# Shaping an antibody Fv against ribosomal silencing factor RsfS

The target is ribosomal silencing factor RsfS from a Clostridiales bacterium.

Target sequence: MNEAISRGYNDNEQYAKLPSLSGTSPQELAEALRDILDQKKGRDIRVLFVADKTPIADYFVLCTGTSTTQIKGLTDELEYRTGLRGLPPLVIEGRGNGSWVLLDFGSVIVHIFSQQAREFYNLDKLYGPAEAENITETDTKAEETK

Starting Fv, numbered sequentially along the heavy (H:) and light (L:) chains: VH: QVQLQQSGPGLVKPSGTLSLTCAVSGASISDIHEWSWVRQSPGRGLEWIGGIMHGGITNYSPSLKSRVTMSVDQPKNQFSLHLTSVTAADTAVYYCARVDDYALYWGQGTLVTVSS VL: DIQLTQSPSSLSVSVGDRVTITCRASQAISKFLAWYQQKPGKAPKLLLYAVSTLESGVPSRFSGSGSGTDFTLTISSLQPEDFATYYCQHGGLETFFGGGTKVEIK

Co-folded model of the target and the binder:
Amino acid sequence: MNEAISRGYNDNEQYAKLPSLSGTSPQELAEALRDILDQKKGRDIRVLFVADKTPIADYFVLCTGTSTTQIKGLTDELEYRTGLRGLPPLVIEGRGNGSWVLLDFGSVIVHIFSQQAREFYNLDKLYGPAEAENITETDTKAEETK
Amino acid sequence: QVQLQQSGPGLVKPSGTLSLTCAVSGASISDIHEWSWVRQSPGRGLEWIGGIMHGGITNYSPSLKSRVTMSVDQPKNQFSLHLTSVTAADTAVYYCARVDDYALYWGQGTLVTVSS
Amino acid sequence: DIQLTQSPSSLSVSVGDRVTITCRASQAISKFLAWYQQKPGKAPKLLLYAVSTLESGVPSRFSGSGSGTDFTLTISSLQPEDFATYYCQHGGLETFFGGGTKVEIK
């Protein structure tokens, strides 16, 4: 497993040269946010199209952090790298919570959960793809915990 | 159409426990993401007490956390509030609510008076 | 620790008037902001959620706007049934309410 991305001076300068995120499509933004989370070893990363379910955003990006420290690190990395690319989060809520952090990027909202919070809030089910009535919980819930 | 019906005593003695129940009809309580309690008094206005998710996870207002317990009774399709060590400052109209997209759909309210 | 400050605390207005109520957050908040109408002896009723989305059954004369710290509820032409107290609310990990704005007949 890759170690956490180090915040060396060379890496910081490299990120400042990447294309701006300002003006990208909602899908392109969601994918860039997913990629940052993946590089920082976030788990169970899901990109959900939600514009048909809520007026809040076009996409949710869900991520699981394995510890309070990793949740903070994922949050800090998103804020840092998106800021260097011209689209810092408009709002970050829950930094001190340790179990759920929300980052609002406008058209995309990122949710970083502890495993326990992810299972209980169940945004995967609430905003994920529609399910047929005869689909068993095993098939559906494997995306969350099983 | 989800409907909420509150019940519980409207009079509680000081140092006692305030206990309220909210009965849910029109849906199974386990199908709804979050349930909440809010109270309203002339001196403090609307005050969020806390919420409970399916699966029993709770999140309480920091100012009330030490005295608050919430629970779900899935067989009875109900959720409940318990507030311990009450004083006259806890006199208020108490509302249960269904939470959807962080907005509240309120029950009818129950006036609870703390008086000796 | 988020505080919501509504202004004005009360309005004296006539039927047909345009009414504007503001809600200011102590720090920038996400789009989980709702507005409620409450009449005496009744529970609050949801009018708008997600800043500007009208709840089903709410008249189109109600509208909402805003972002960051500043949010607004507008009633385009006040009707007799609109005399009430209005509250803003931000939901997130915790829930916060504004202090209310009482809209009274002039």

Every structure here is a computed model, and every binding outcome is a prediction drawn from those models.

## 1. H:G55D + L:S30R

We begin with H:G55 in CDR-H2, which has no stable target contact, and L:S30 in CDR-L1, which hydrogen-bonds to the target's E93 and lies against its L102. (Residues without a prefix always belong to the target.)

This variant ranks far lower than the starting design and yields no reliable complex. Arginine may be too long for the serine's site, or the heavy-chain loop may need glycine's flexibility; we cannot separate the two. The starting design remains the parent, our best so far.

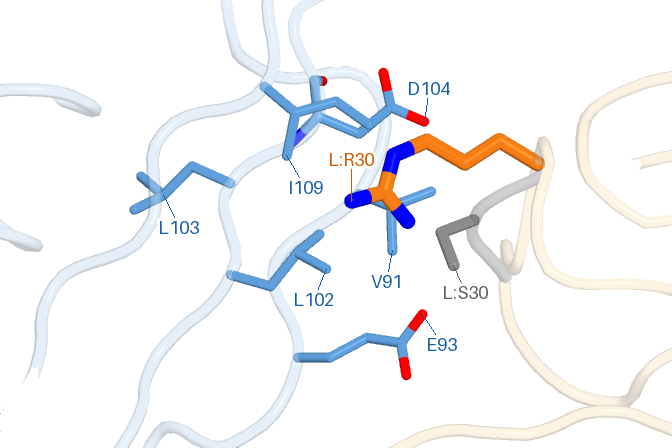
L:S30R overlaid on the parent's pose near E93, L102 and D104, with the old side chain gray, the new one orange and target residues blue. Throughout, dashed lines are the polar contacts of just the one model drawn; the discussion ignores those that don't recur across predictions.

## 2. H:H54Y + L:F32L

H:H54 only grazes N122, while L:F32 rests against I56 and L102.

The pair is predicted to bind more tightly and becomes the parent. H:Y54 now meets F120, and L:L32 keeps I56. The pose shifts, bringing H:I57 against Q116 and A117 and H:Y102 against I56, at the cost of hydrogen bonds from L:S30 to E93 and from L:K31 to the I56 backbone. Broader nonpolar contact plausibly outweighs those losses, though neither mutation can claim the credit alone.

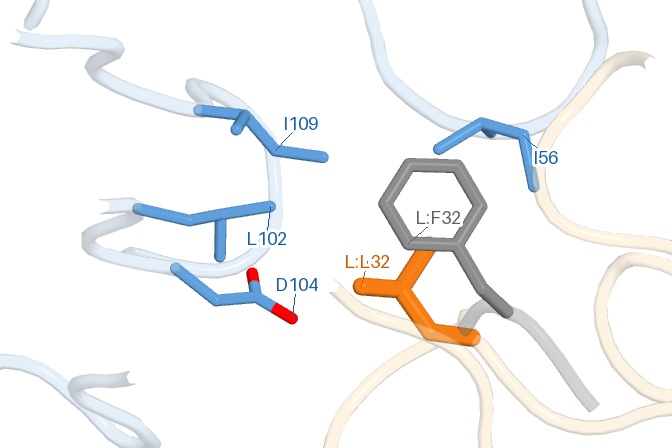
L:F32L beside I56, L102, D104 and I109.

## 3. L:F96L

Now to CDR-L3, where L:F96 makes no lasting contact with the target.

The mutation is predicted to be harmless but brings no gain, so we keep the parent. Leucine stays clear of the target too, which may explain the tolerance. Elsewhere, H:H33 loses Y121 and H:I57 loses Q116, without evident cost.

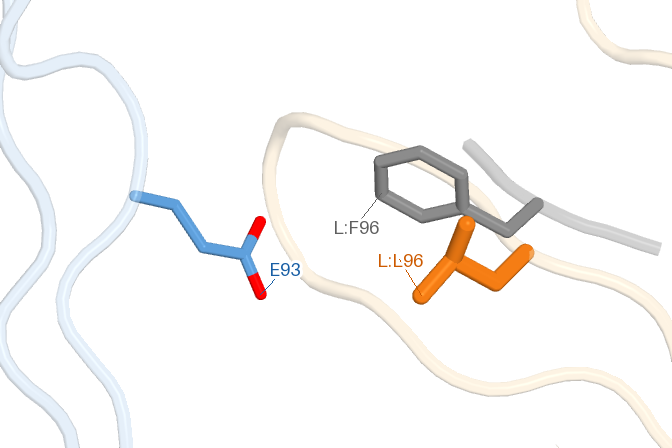
L:F96L with E93 nearby.

## 4. H:G55S + H:N59D

Both positions lie in CDR-H2. H:G55 brushes F120, and H:N59 hydrogen-bonds to N97.

The variant is a much poorer predicted binder, with no dependable pose, and we set it aside. Aspartate lacks asparagine's side-chain hydrogen-bond donor and adds a charge, which could upset the link to N97. Notice, too, that both variants replacing H:G55 have fared badly. The loop may need that glycine, although each had a second mutation.

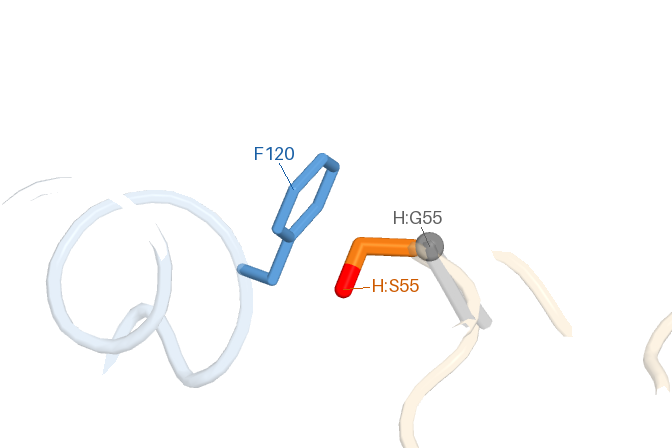
H:G55S overlaid on the parent's pose near F120.

## 5. H:Y54I + H:Y102I

Here two tyrosines become isoleucines. H:Y54 sits against F120. H:Y102, in CDR-H3, contacts I56, L102 and H111, and also hydrogen-bonds to H111.

This pair underperforms badly in silico, leaving no trustworthy complex, and the parent stands. Isoleucine is hydrophobic, but it lacks tyrosine's reach, flat ring and hydroxyl. Greasiness alone is probably insufficient at one or both sites.

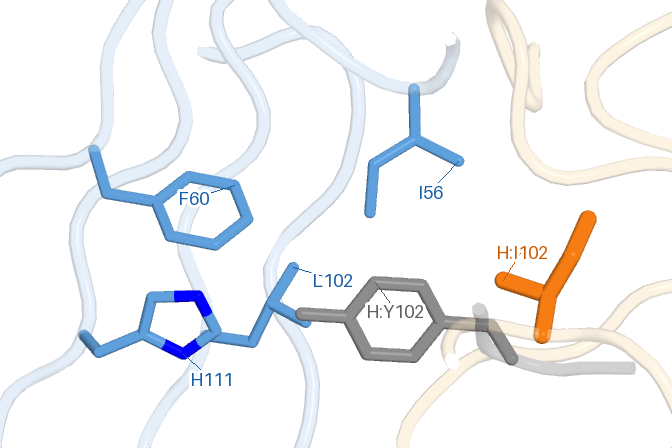
H:Y102I among I56, F60, L102 and H111.

## 6. H:H33N

In CDR-H1, H:H33 leans on Y121.

With asparagine here, the Fv is predicted to bind more tightly, and we carry the mutation forward. H:N33 keeps the Y121 contact. The gains appear elsewhere: the H:T58 backbone hydrogen-bonds to N97, and L:E94 settles against E93. This mutation stands alone, so it earns the credit; perhaps the smaller side chain lets the neighboring loops seat more closely.

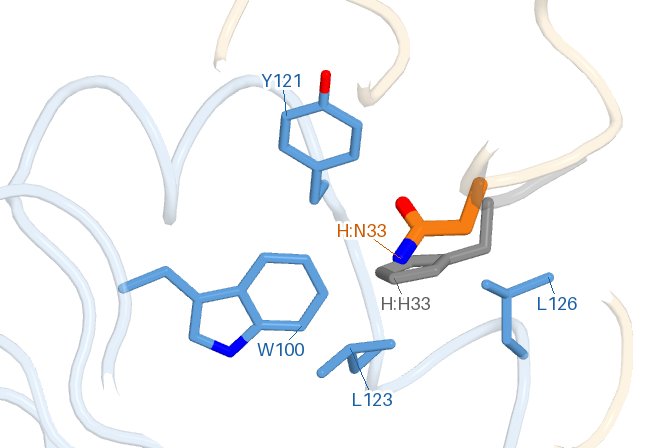
H:H33N near W100, Y121, L123 and L126.

## 7. H:G56R + H:T58N

Back in CDR-H2, H:G56 has no persistent target contact, and H:T58 makes that backbone hydrogen bond to N97.

The variant ranks far lower and is dropped. H:R56 and H:I57 both reach F120, but H:N58 no longer holds N97. H:N33 also loses Y121, L:Q27 loses its hydrogen bond to the L90 backbone, and L:E94 leaves E93. The new contacts apparently cannot repay a disturbance spread across both chains.

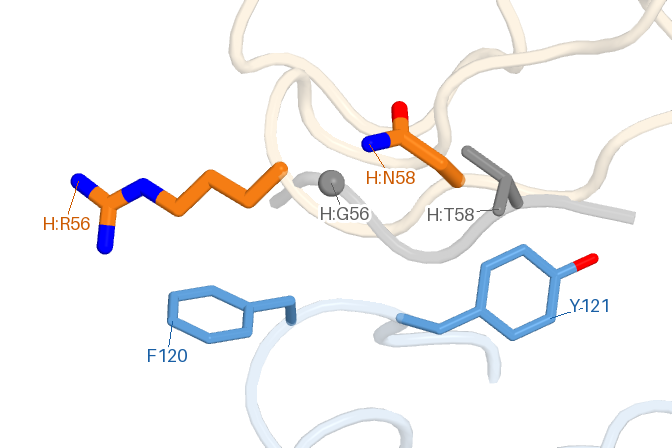
H:G56R + H:T58N beside F120 and Y121.

## 8. L:A28V + L:L32Q

In CDR-L1, L:A28 lightly touches L90 and V91, while L:L32 nestles against I56 and I109.

This variant is predicted to bind much more weakly, so the parent stays. L:V28 makes the same faint contacts as alanine, and L:Q32 merely skims I56 and L102. The pose moves, breaking the hydrogen bonds from H:T58 to N97 and H:Y102 to H111, and parting L:I2 from V91. A polar amide on a hydrophobic patch is the likelier cause, though valine may contribute.

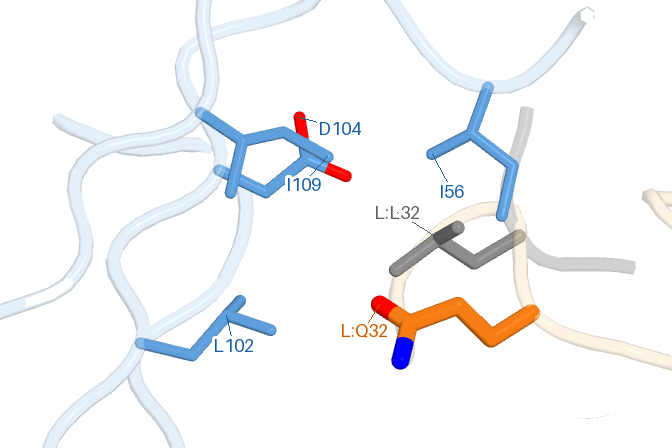
L:L32Q facing I56, L102, D104 and I109.

## 9. L:T95F

L:T95 belongs to CDR-L3 and has no regular contact with the target.

Phenylalanine is predicted to be helpful, and this variant becomes the parent. The ring does not engage the target either. H:E34 gains a contact with W100, while L:H90 gives up a hydrogen bond to E93. These contacts do not really explain the gain; an indirect effect on loop shape is one possibility.

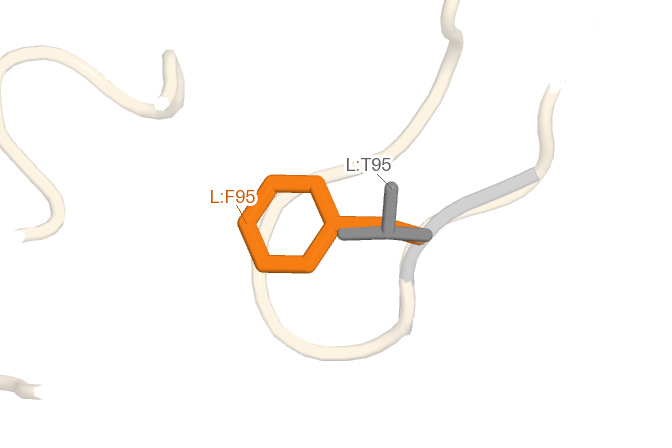
L:T95F, with no target residue close enough to draw.

## 10. L:G92P

In the same loop, L:G92 hydrogen-bonds to E93 through its backbone.

The proline variant is a poorer predicted binder, and we retain glycine. L:P92 meets W100, but the bond to E93 is gone and the pose shifts. H:I32 picks up K125 and L126, and H:I57 picks up F120, whereas H:N33 loses Y121 and both H:E34 and H:M53 lose W100. Proline has no backbone NH and restricts the loop's shape, either of which could spoil the fit along E93.

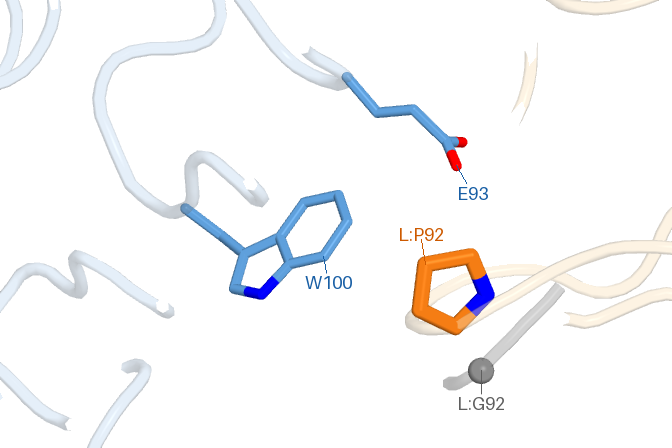
L:G92P near E93 and W100, with the parent overlaid on the new pose.

## 11. L:L33F

L:L33, at the end of CDR-L1, stays out of contact with the target.

The variant ranks about level with the parent and is not adopted. Phenylalanine makes no stable contact either. Its neighbor L:L32 gains L102, while L:E94 comes close to the like-charged E93, so a small benefit and a small penalty may cancel.

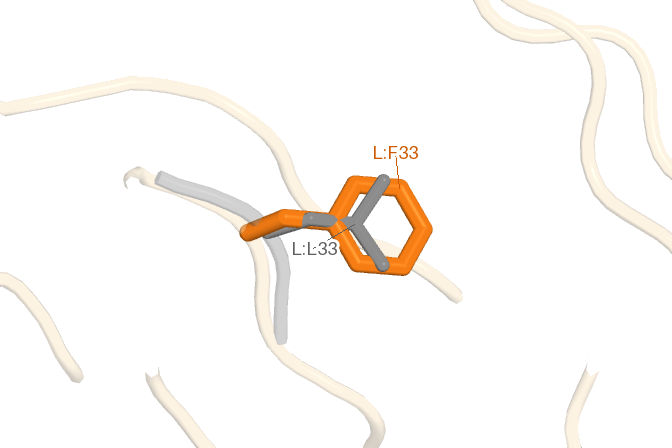
L:L33F, with no target residue within drawing range.

## 12. L:S30D + L:L32I

In the current parent, L:S30 hydrogen-bonds to D104, and L:L32 contacts I56 and I109.

The combination is predicted to be very harmful, with no credible pose, and is discarded. Aspartate would put a negative charge beside D104, so repulsion is a reasonable suspect. Isoleucine branches closer to the backbone than leucine and might also fit poorly.

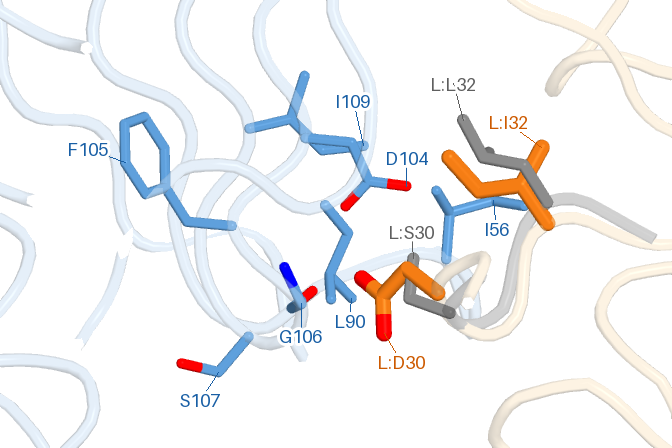
L:S30D + L:L32I overlaid on the parent's pose near I56, L90, D104 and I109.

## 13. L:S30G + L:F96R

Again we start from L:S30 and its hydrogen bond to D104, this time alongside L:F96, which is off the contact surface.

The variant outperforms the parent in silico and replaces it. L:G30 just brushes L90 and D104, and L:R96 has no sustained target contact. L:I29 gains V91, L:L32 gains L102 and H:I57 gains F120, while L:K31 loses its packing with I56 and L:E94 its packing with E93. Glycine may let CDR-L1 settle onto the hydrophobic surface, which fits the poor showing of larger, charged residues here. An indirect contribution from arginine remains possible.

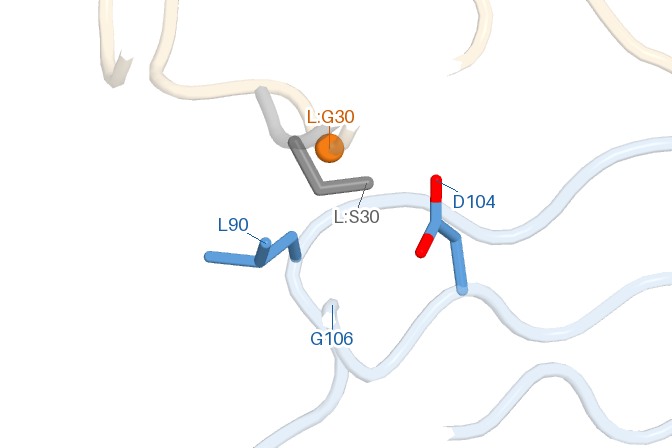
L:S30G near L90, D104 and G106.

## 14. H:S30T

On the heavy chain, H:S30 in CDR-H1 has no consistent target contact.

Threonine is predicted to be neutral, and the parent is unchanged. It does not engage the target either, so its extra methyl group probably has little to act on. H:I57 loses F120 with no clear penalty.

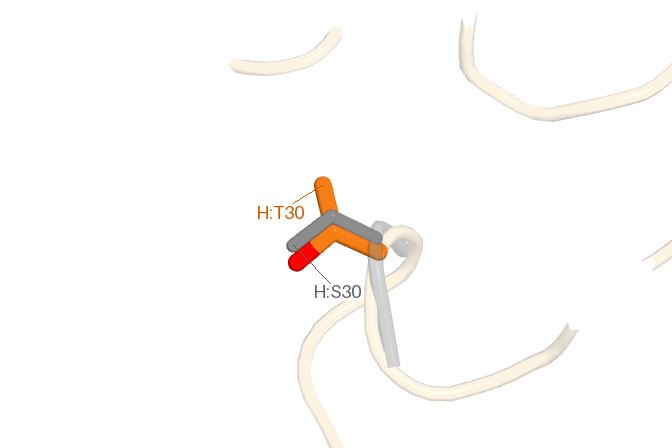
H:S30T, with no target residue near enough to show.

## 15. L:Y49R

L:Y49 is a framework residue that lies against P55.

The arginine variant ranks about the same, so tyrosine stays. L:R49 preserves the P55 contact, presumably through the nonpolar stretch of its side chain. New contacts from H:N33 to L126, H:E34 to Y121 and L:K31 to I56 bring no net gain.

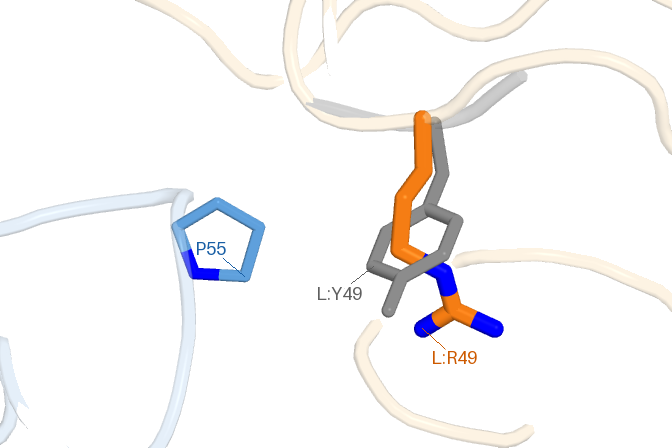
L:Y49R next to P55.

## 16. H:M53D + L:L32Y

H:M53, in CDR-H2, fits among W100, A117, F120 and Y121. L:L32 touches I56, L102 and I109.

This variant is predicted to bind far more weakly, gives no convincing complex, and is not kept. Aspartate would bring a charge into a largely aromatic cluster, where shedding its water should be costly. Tyrosine could also crowd the leucine's site, although the starting design accommodated phenylalanine there.

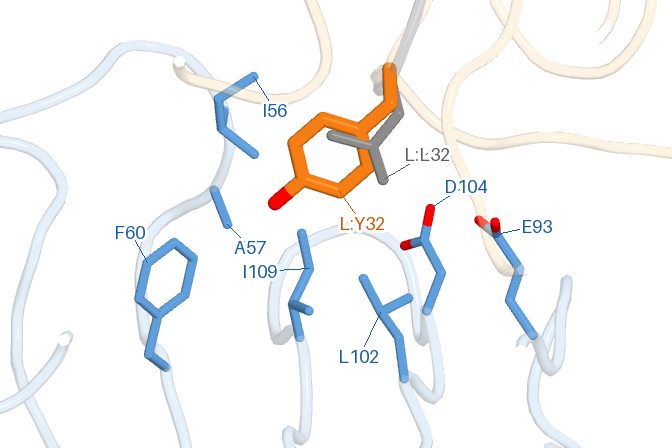
L:L32Y overlaid on the parent's pose near I56, L102, D104 and I109.

## What the target wants from a binder

The best design is variant 13, which carries H:H33N + H:H54Y + L:S30G + L:F32L + L:T95F + L:F96R. It ranks far higher than the starting Fv, and its interface is modeled with confidence.

Final sequence: VH: QVQLQQSGPGLVKPSGTLSLTCAVSGASISDINEWSWVRQSPGRGLEWIGGIMYGGITNYSPSLKSRVTMSVDQPKNQFSLHLTSVTAADTAVYYCARVDDYALYWGQGTLVTVSS VL: DIQLTQSPSSLSVSVGDRVTITCRASQAIGKLLAWYQQKPGKAPKLLLYAVSTLESGVPSRFSGSGSGTDFTLTISSLQPEDFATYYCQHGGLEFRFGGGTKVEIK

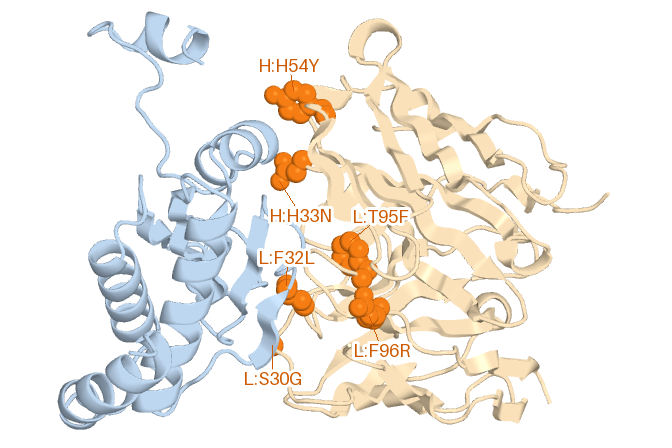
The final complex, with the target pale blue, the binder pale orange and side chains that differ from the start as orange spheres.

The predictions favor nonpolar cover on two patches. Around W100, A117, F120 and Y121, that means flexible H:M53, aromatic H:Y54 and aliphatic H:I57, with compact H:N33 beside Y121. Around I56, L102 and I109, it means leucine at L:32, with the ring of H:Y102 spanning I56 and H111. Nearby, L:Y49, L:A50 and L:T53 cover P55, and L:I2, L:I29 and L:H90 meet V91.

Hydrogen bonds frame these patches: H:D101 to T54 and Y127, H:Y102 to H111, and H:T58 and H:N59 to N97. The backbone of L:G92, L:L93 and L:E94 engages E93, while the L:L93 side chain contacts W100, V101 and L102. The models also favor a small, uncharged residue at L:30 and, for less clear reasons, phenylalanine at L:95.

They disfavor proline at L:92. With the caution that these were tested only in pairs, they also argue against charge at H:53 or L:30, a polar residue at L:32, replacing the tyrosines at H:54 and H:102, and disturbing the CDR-H2 glycines or the links to N97.